# Shaping a minibinder against an archaeal DUF5678 protein

The target was an archaeal protein containing DUF5678, a domain of unknown function, and the sequence used may cover only one domain of it. The binding site spanned a loop near its N-terminus, several helical segments and an adjoining patch of strands.

Target sequence: MASCIIDEKTALNQLKSYGKNTSWCNNNERKIREEYGGKYIAVYGGKCIDSDDDVDKLYEKLRNQNIDVRKVLVKYIPPSNLIWIL

The starting design was a 93-residue minibinder that met this site mainly through three helices.

Starting binder sequence: GPNELVVRLPYSSDADPFIRLLEKSKLKPGFTVEFEKEKEGKEVFIIIRVRMTKPTPDSISNFRLLKRITKRLLKEGATAEEVLHLIRIILLP

Predicted structure:
């Protein structure tokens, strides 16, 4: 049975890499909302790599692509909801 | 207790995809994770409970690492999603 231990360097590197995905989302918030409003998105390598209305289906799609879901930022993007009162 | 890590942080919907992943996933042997929402006036908190249910050399090592990095993140003002991200890094196979 393979070892299940993760070392500190690997964990810290994955935390650092994850921060790049968060930064991309923050820097592109308007574009993401316009394109992906109402959906879950998957962000990896500083870009959106997939989306779906259903978070469980999104994770399934990522696994089917052999993507390590531990490394992906998954975020719900709210639809624009402020225009209905004009 | 010594086999339990409990974290209480403001709830944000940004945490929900991580919570869902952890709830639906088989964790590394000897761990469980549980989530509870706690309302306090207008604020909502997420309670994250990680329990080491079977101490082995592997689980002890991973749990010590989880606790050490979690304490550092909390001192730095980490969000619930950041703590949940760490949990999935260490505890998902």
């Amino acid at each position: 049975m393979a070892s299940c231990i993760i070392d500190e360097k690997t964990a810290l590197n994955q935390l650092k890499s994850y921060g790049k995905n968060t930064s991309w989302c923050n820097n592109n918030e308007r574009k993401i909302r316009e394109e992906y409003g109402g959906k879950y998105i998957a962000v990896y390598g500083g870009k959106c790599i997939d989306s779906d209305d259903d978070v469980d289906k999104l994770y399934e799609k990522l696994r089917n692509q052999n993507i390590d879901v531990r490394k992906v930022l998954v975020k719900y993007i709210p639809p624009s909801n402020l225009i209905w009162i004009l | 207790g010594p086999n339990e890590l409990v974290v209480r942080l403001p709830y944000s919907s940004d945490a929900d995809p991580f919570i869902r992943l952890l709830e639906k996933s088989k964790l590394k042997p000897g761990f469980t994770v549980e989530f509870e929402k706690e309302k306090e006036g207008k604020e909502v908190f997420i309670i994250i409970r990680v329990r080491m249910t079977k101490p082995t050399p592997d689980s002890i090592s991973n749990f010590r690492l989880l606790k050490r990095i979690t304490k550092r993140l909390l001192k730095e003002g980490a969000t619930a999603e950041e703590v949940l991200h760490l949990i999935r890094i260490i505890l998902l196979p």

All structures and outcomes here were computational predictions, and none was tested by experiment. Each mutant was built from the best design so far, called the parent, and compared with it.

## Backbone contacts near the target's Cys4 and Arg70

The mutant carrying asparagine 62 to tyrosine was predicted to underperform the parent in binding. From the binder's helix 2, Asn62 had hydrogen bonded to the backbone of the target's Cys4 and Ile6, whereas tyrosine only rested against Cys4. The binder's Lys28 and Asp58 also lost their hold on this loop, although new contacts formed with the target's Asp7, Glu8 and Val55. The large ring may have crowded the loop and displaced its neighbours.

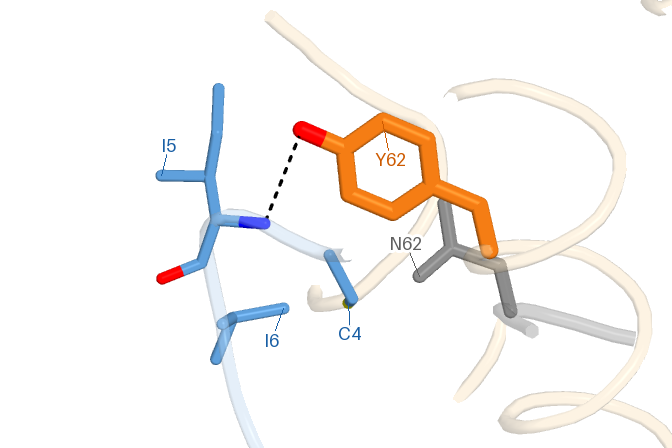
Asparagine 62 to tyrosine beside the target's Cys4, Ile5 and Ile6, with the old side chain in gray, the new one in orange and target residues in blue. Each close-up shows one of several predicted models, with close polar atoms joined by dashes; the text follows the consensus of the predictions, so the two can differ.

All told, the arginine 88 to tyrosine mutant was expected to bind more weakly. Arg88, in helix 3, had lain against the target's Arg70 and hydrogen bonded to the backbone of Val69, Arg70 and Val72. Tyrosine touched Val69 and Arg70 without those bonds. The binder's Leu21 also lost contact with Val69, and its Leu92 lost a backbone hydrogen bond to Arg70, suggesting that the rigid ring disturbed the surrounding fit.

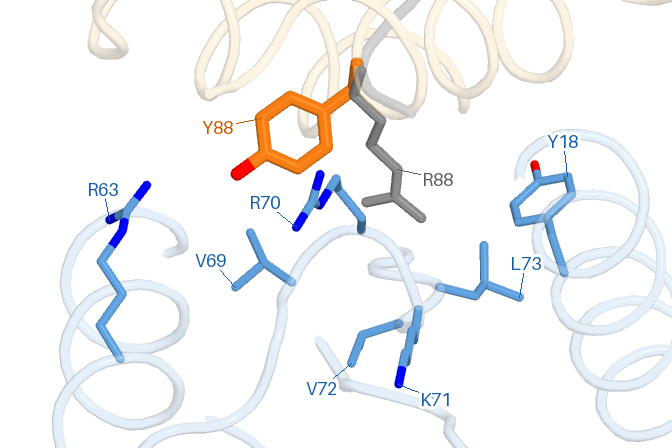
Arginine 88 to tyrosine, with the target's Val69, Arg70, Val72 and nearby residues.

## Helix 1 and its charged contacts

Carrying both leucine 21 to valine and arginine 68 to lysine, the binder was severely impaired in predicted binding. In the parent, Leu21 of helix 1 nestled against the target's Tyr59 and Val69, while Arg68 of helix 2 formed a salt bridge with Glu8. The mutant could not be placed reliably on the target, so its contacts were unknown. Valine has less reach than leucine and lysine offers fewer hydrogen-bonding options than arginine, but neither substitution could be singled out.

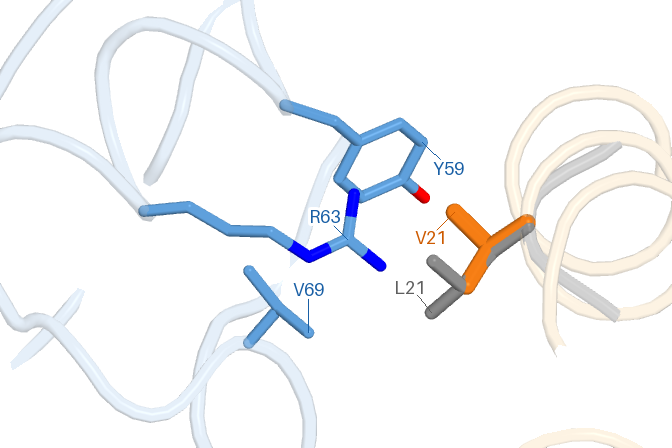
Leucine 21 to valine, with the mutant overlaid on the parent's pose near the target's Tyr59, Arg63 and Val69.

Changing arginine 20 to alanine weakened predicted binding. The binder's Arg20 had leaned on the target's Asp56 and formed a salt bridge with it, while alanine only grazed Val55 and Asp56. A methyl group supplies neither reach nor charge, which probably explained the loss.

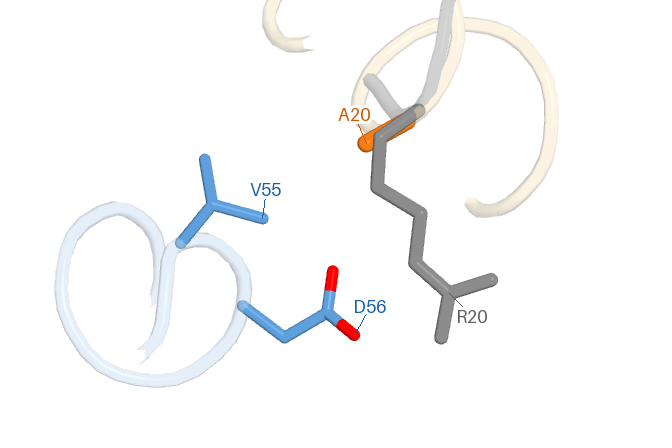
Arginine 20 to alanine, opposite the target's Val55 and Asp56.

The binder with lysine 24 to tyrosine fell far short of the parent in modelled binding. Lys24, one helical turn from Arg20, had also formed a salt bridge with the target's Asp56, and tyrosine hardly met that residue. The missing bridge did not necessarily explain so large a drop, as a bulky aromatic ring may simply have been hard to accommodate here.

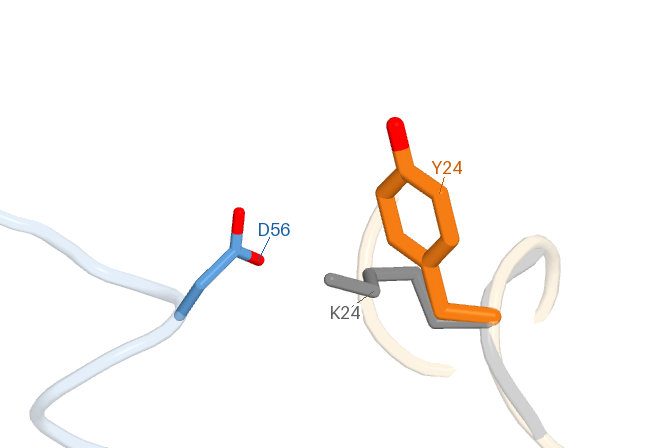
Lysine 24 to tyrosine, near the target's Asp56.

Overall, the mutant combining aspartate 14 to tryptophan with serine 61 to valine was predicted to bind much more weakly. Asp14, in helix 1, had formed a salt bridge with the target's Lys75, which tryptophan could only lie against. In helix 2, valine touched the target's Ile5 just as serine had. The lost charge pairing was the more obvious suspect, but the two substitutions were not separated.

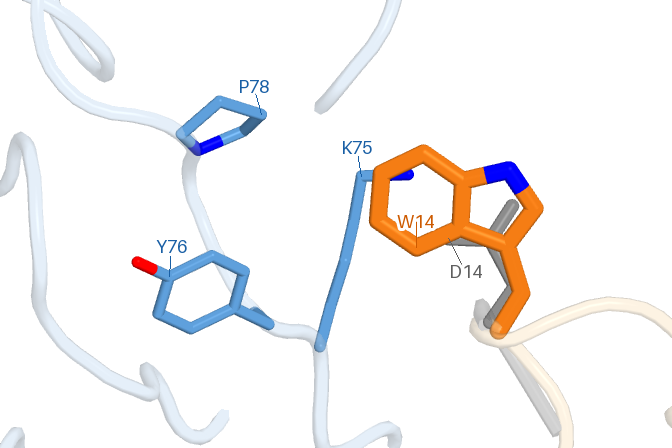
Aspartate 14 to tryptophan, beside the target's Lys75, Tyr76 and Pro78.

## Helices 2 and 3 along the target's N-terminal region

With aspartate 58 to glutamate, the binder was essentially unchanged in computed binding. Both side chains, from helix 2, sat against the target's Ile5. The extra methylene preserved the charge and found no new partner.

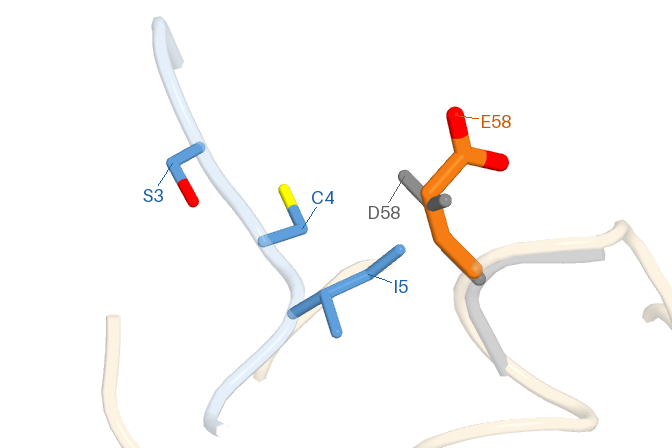
Aspartate 58 to glutamate, with the target's Ser3, Cys4 and Ile5.

Substituting aspartate 58 to asparagine left predicted binding about where it was. The neutral amide met the target's Ile5 as the acid had, suggesting that this contact did not depend on a negative charge.

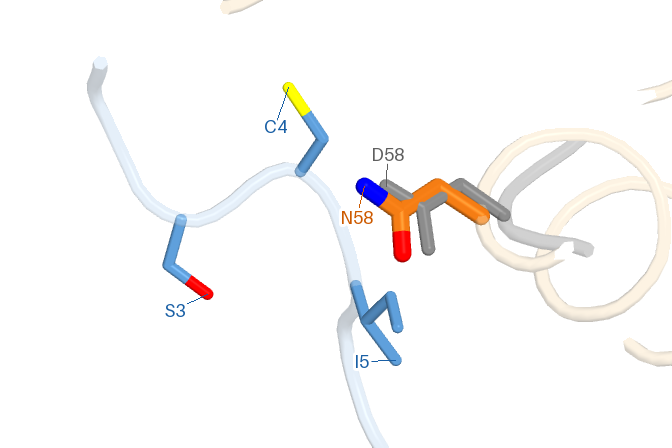
Aspartate 58 to asparagine, with the target's Ser3, Cys4 and Ile5.

The mutant bearing isoleucine 89 to aspartate was expected to bind less well than the parent. Ile89, in helix 3, had fitted against the target's Ala11, Gln14 and Leu15, and aspartate kept only Gln14. The binder's Leu86 also let go of Leu15, though its Leu73 picked up that residue and other contacts formed with the target's Asp7 and Val55. A short, charged side chain was probably a poor match for this largely nonpolar patch.

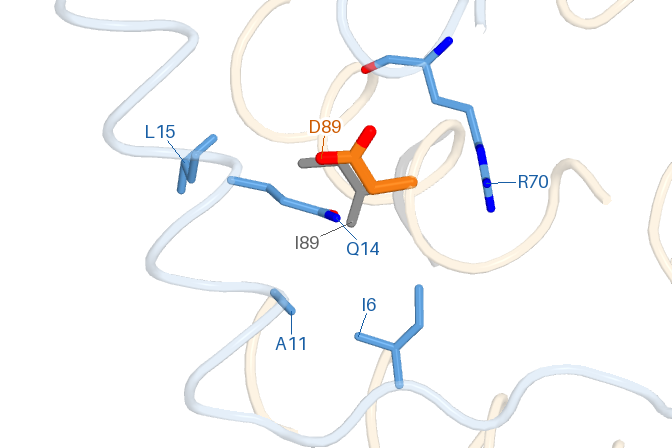
Isoleucine 89 to aspartate, among the target's Ile6, Ala11, Gln14, Leu15 and Arg70.

On balance, the arginine 72 to glutamine mutant bound no differently in the prediction. Arg72, in helix 2, had only brushed the target's Leu12, and glutamine made no lasting contact. There was apparently little to lose.

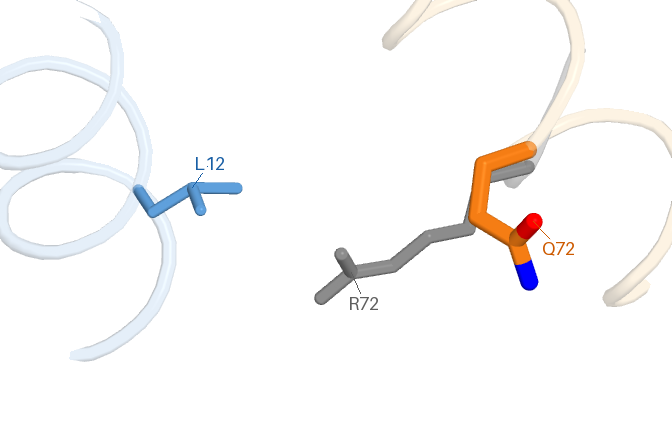
Arginine 72 to glutamine, near the target's Leu12.

Carrying asparagine 62 to isoleucine, the binder was about level with the parent in modelled binding. The hydrogen bonds to the target's Cys4 and Ile6 backbone gave way to packing on Ile5. The binder's Ile69 and Leu73 gained contacts with Glu8 and Leu15, while its Ile89 and Ile90 lost Ala11 and Ile6. Nonpolar contact could apparently stand in for the hydrogen bonds, so tyrosine's earlier trouble more likely came from its size or shape.

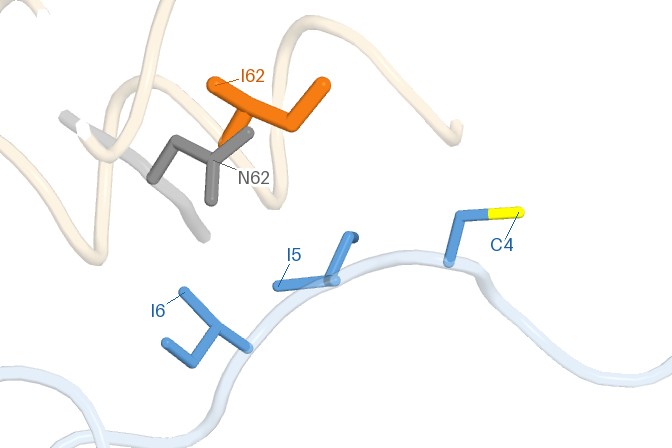
Asparagine 62 to isoleucine, beside the target's Cys4, Ile5 and Ile6.

Together, arginine 68 to aspartate and isoleucine 69 to asparagine sharply weakened predicted binding. The salt bridge from Arg68 to the target's Glu8 vanished, and aspartate found no stable partner. Ile69 had lightly touched the target's Ala11, Leu12 and Leu15, while asparagine skimmed Glu8 and Leu12. Placing an acid near Glu8 and a polar group near the leucines could both have hurt, and their shares could not be told apart.

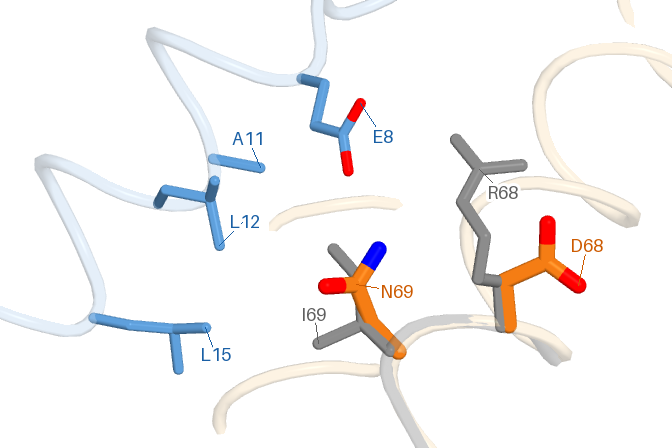
Arginine 68 to aspartate and isoleucine 69 to asparagine, facing the target's Glu8, Ala11, Leu12 and Leu15.

## Around the target's Asp56, Ile5, Arg70 and Tyr18

The binder with lysine 24 to threonine was predicted to outperform the parent, and it became the new parent. Threonine gave up the salt bridge to the target's Asp56 and had no consistent contact of its own, but the binder's neighbouring Ser25 gained a hydrogen bond to the target's Arg63. A small side chain may have let this end of helix 1 settle in a way that tyrosine did not. The bridge from position 24 was evidently dispensable.

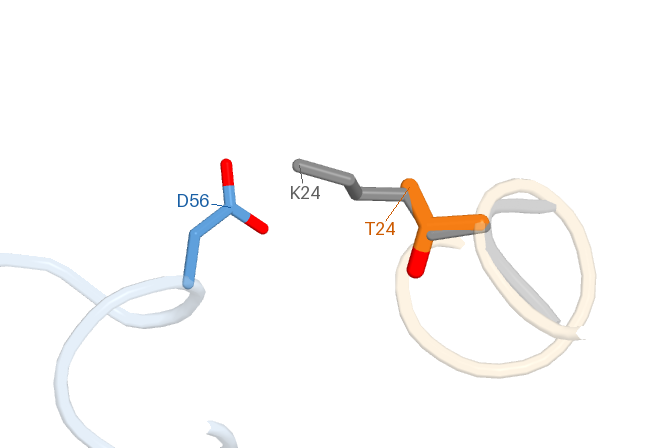
Lysine 24 to threonine, near the target's Asp56.

Taken as a whole, the serine 61 to lysine mutant was expected to bind much like its parent. Serine now made only glancing contact with the target's Ile5, and lysine did the same. This tolerance hinted that tryptophan 14 had driven the earlier double mutant's decline, though valine 61 was never tried alone.

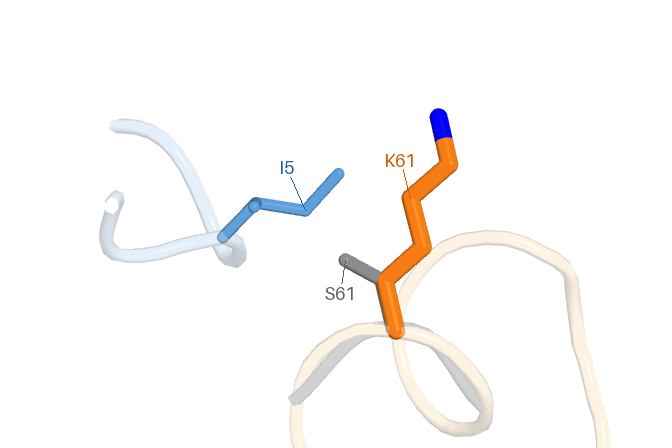
Serine 61 to lysine, near the target's Ile5.

With arginine 88 to isoleucine, the binder was improved in predicted binding, and the substitution was carried forward. Isoleucine kept the packing on the target's Arg70 while giving up the hydrogen bonds to the backbone around it. The contacts alone did not explain the gain. Possibly a compact nonpolar group suited the aliphatic stem of Arg70, removing a positive charge from beside it without tyrosine's bulk.

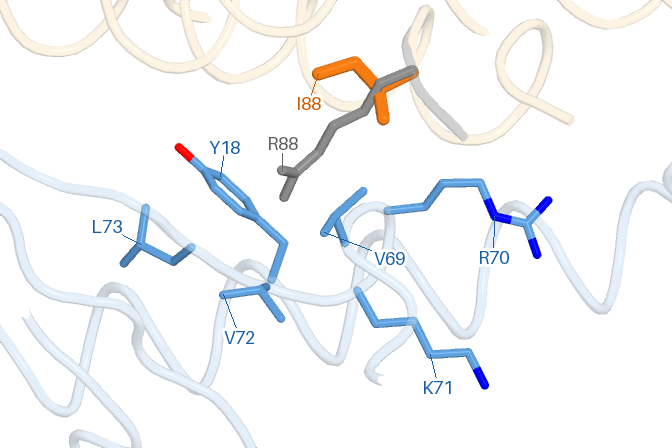
Arginine 88 to isoleucine, with the target's Val69, Arg70, Val72 and nearby residues.

Changing aspartate 58 to histidine made no appreciable difference to computed binding. Histidine retained the contact with the target's Ile5 and added one with Cys4. As with glutamate and asparagine, the position seemed indifferent to which polar side chain occupied it.

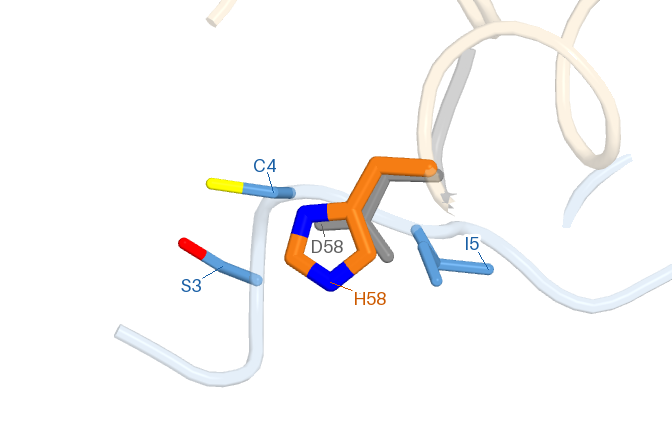
Aspartate 58 to histidine, with the target's Ser3, Cys4 and Ile5.

The mutant carrying phenylalanine 18 to serine and isoleucine 89 to leucine surpassed the parent in predicted binding, and both substitutions were kept. The binder's Phe18, in helix 1, had packed against the target's Tyr18 and Leu73, whereas serine only just reached Tyr59. Leucine 89 held on to the target's Ala11, Gln14 and Leu15 and extended to Ile6. It may have filled that patch better, or removing the ring may have given helix 3 room, but neither substitution was tested alone.

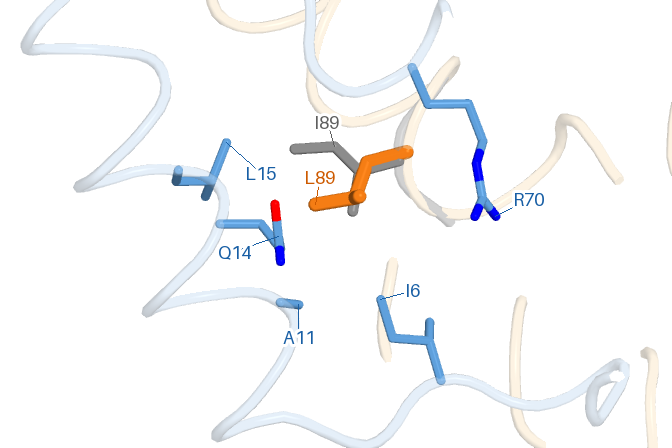
Isoleucine 89 to leucine, among the target's Ile6, Ala11, Gln14, Leu15 and Arg70.

## The interface as a whole

That mutant was the best design overall, with a confidently modelled interface and far better predicted binding than the start. It carried phenylalanine 18 to serine, lysine 24 to threonine, arginine 88 to isoleucine and isoleucine 89 to leucine.

Final binder sequence: GPNELVVRLPYSSDADPSIRLLETSKLKPGFTVEFEKEKEGKEVFIIIRVRMTKPTPDSISNFRLLKRITKRLLKEGATAEEVLHLIILILLP

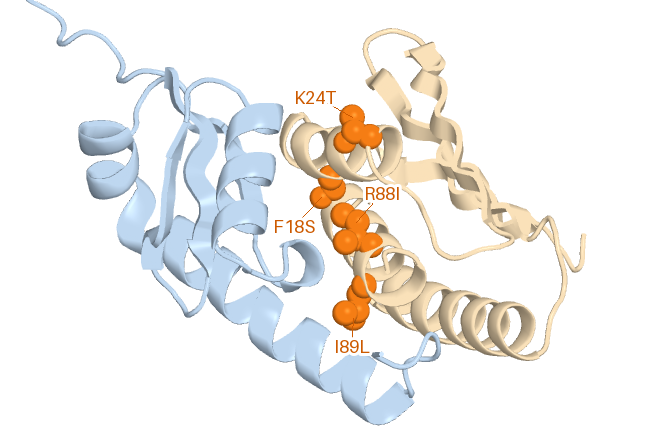
The final complex, with the target in pale blue, the binder in pale orange and side chains that differ from the start as orange spheres.

The predictions favored nonpolar side chains on the binder's helix 3: Leu86, Leu89 and Ile90 over the patch around the target's Ile6, Ala11 and Leu15, and Ile88 against its Arg70. Across the site, the binder's Pro17 and Leu21 covered the target's Tyr40, Val74, Tyr59 and Val69, while its Glu81 and His85 met Tyr18.

They also favored keeping the binder's Arg20 opposite the target's Asp56. The binder's Asp14 opposite Lys75 and Arg68 opposite Glu8 looked worth preserving too, although they, like Leu21, were changed only in double mutants. Binder position 24 did best with a small threonine, alongside Ser25 bonding to the target's Arg63. Position 62 accepted asparagine or isoleucine, and 58, 61 and 72 tolerated the polar replacements tried.

The predictions argued against tyrosine at binder positions 24, 62 and 88, aspartate at 89 and trimming Arg20 to alanine. Less certainly, they argued against tryptophan at 14 and an acid facing the target's Glu8.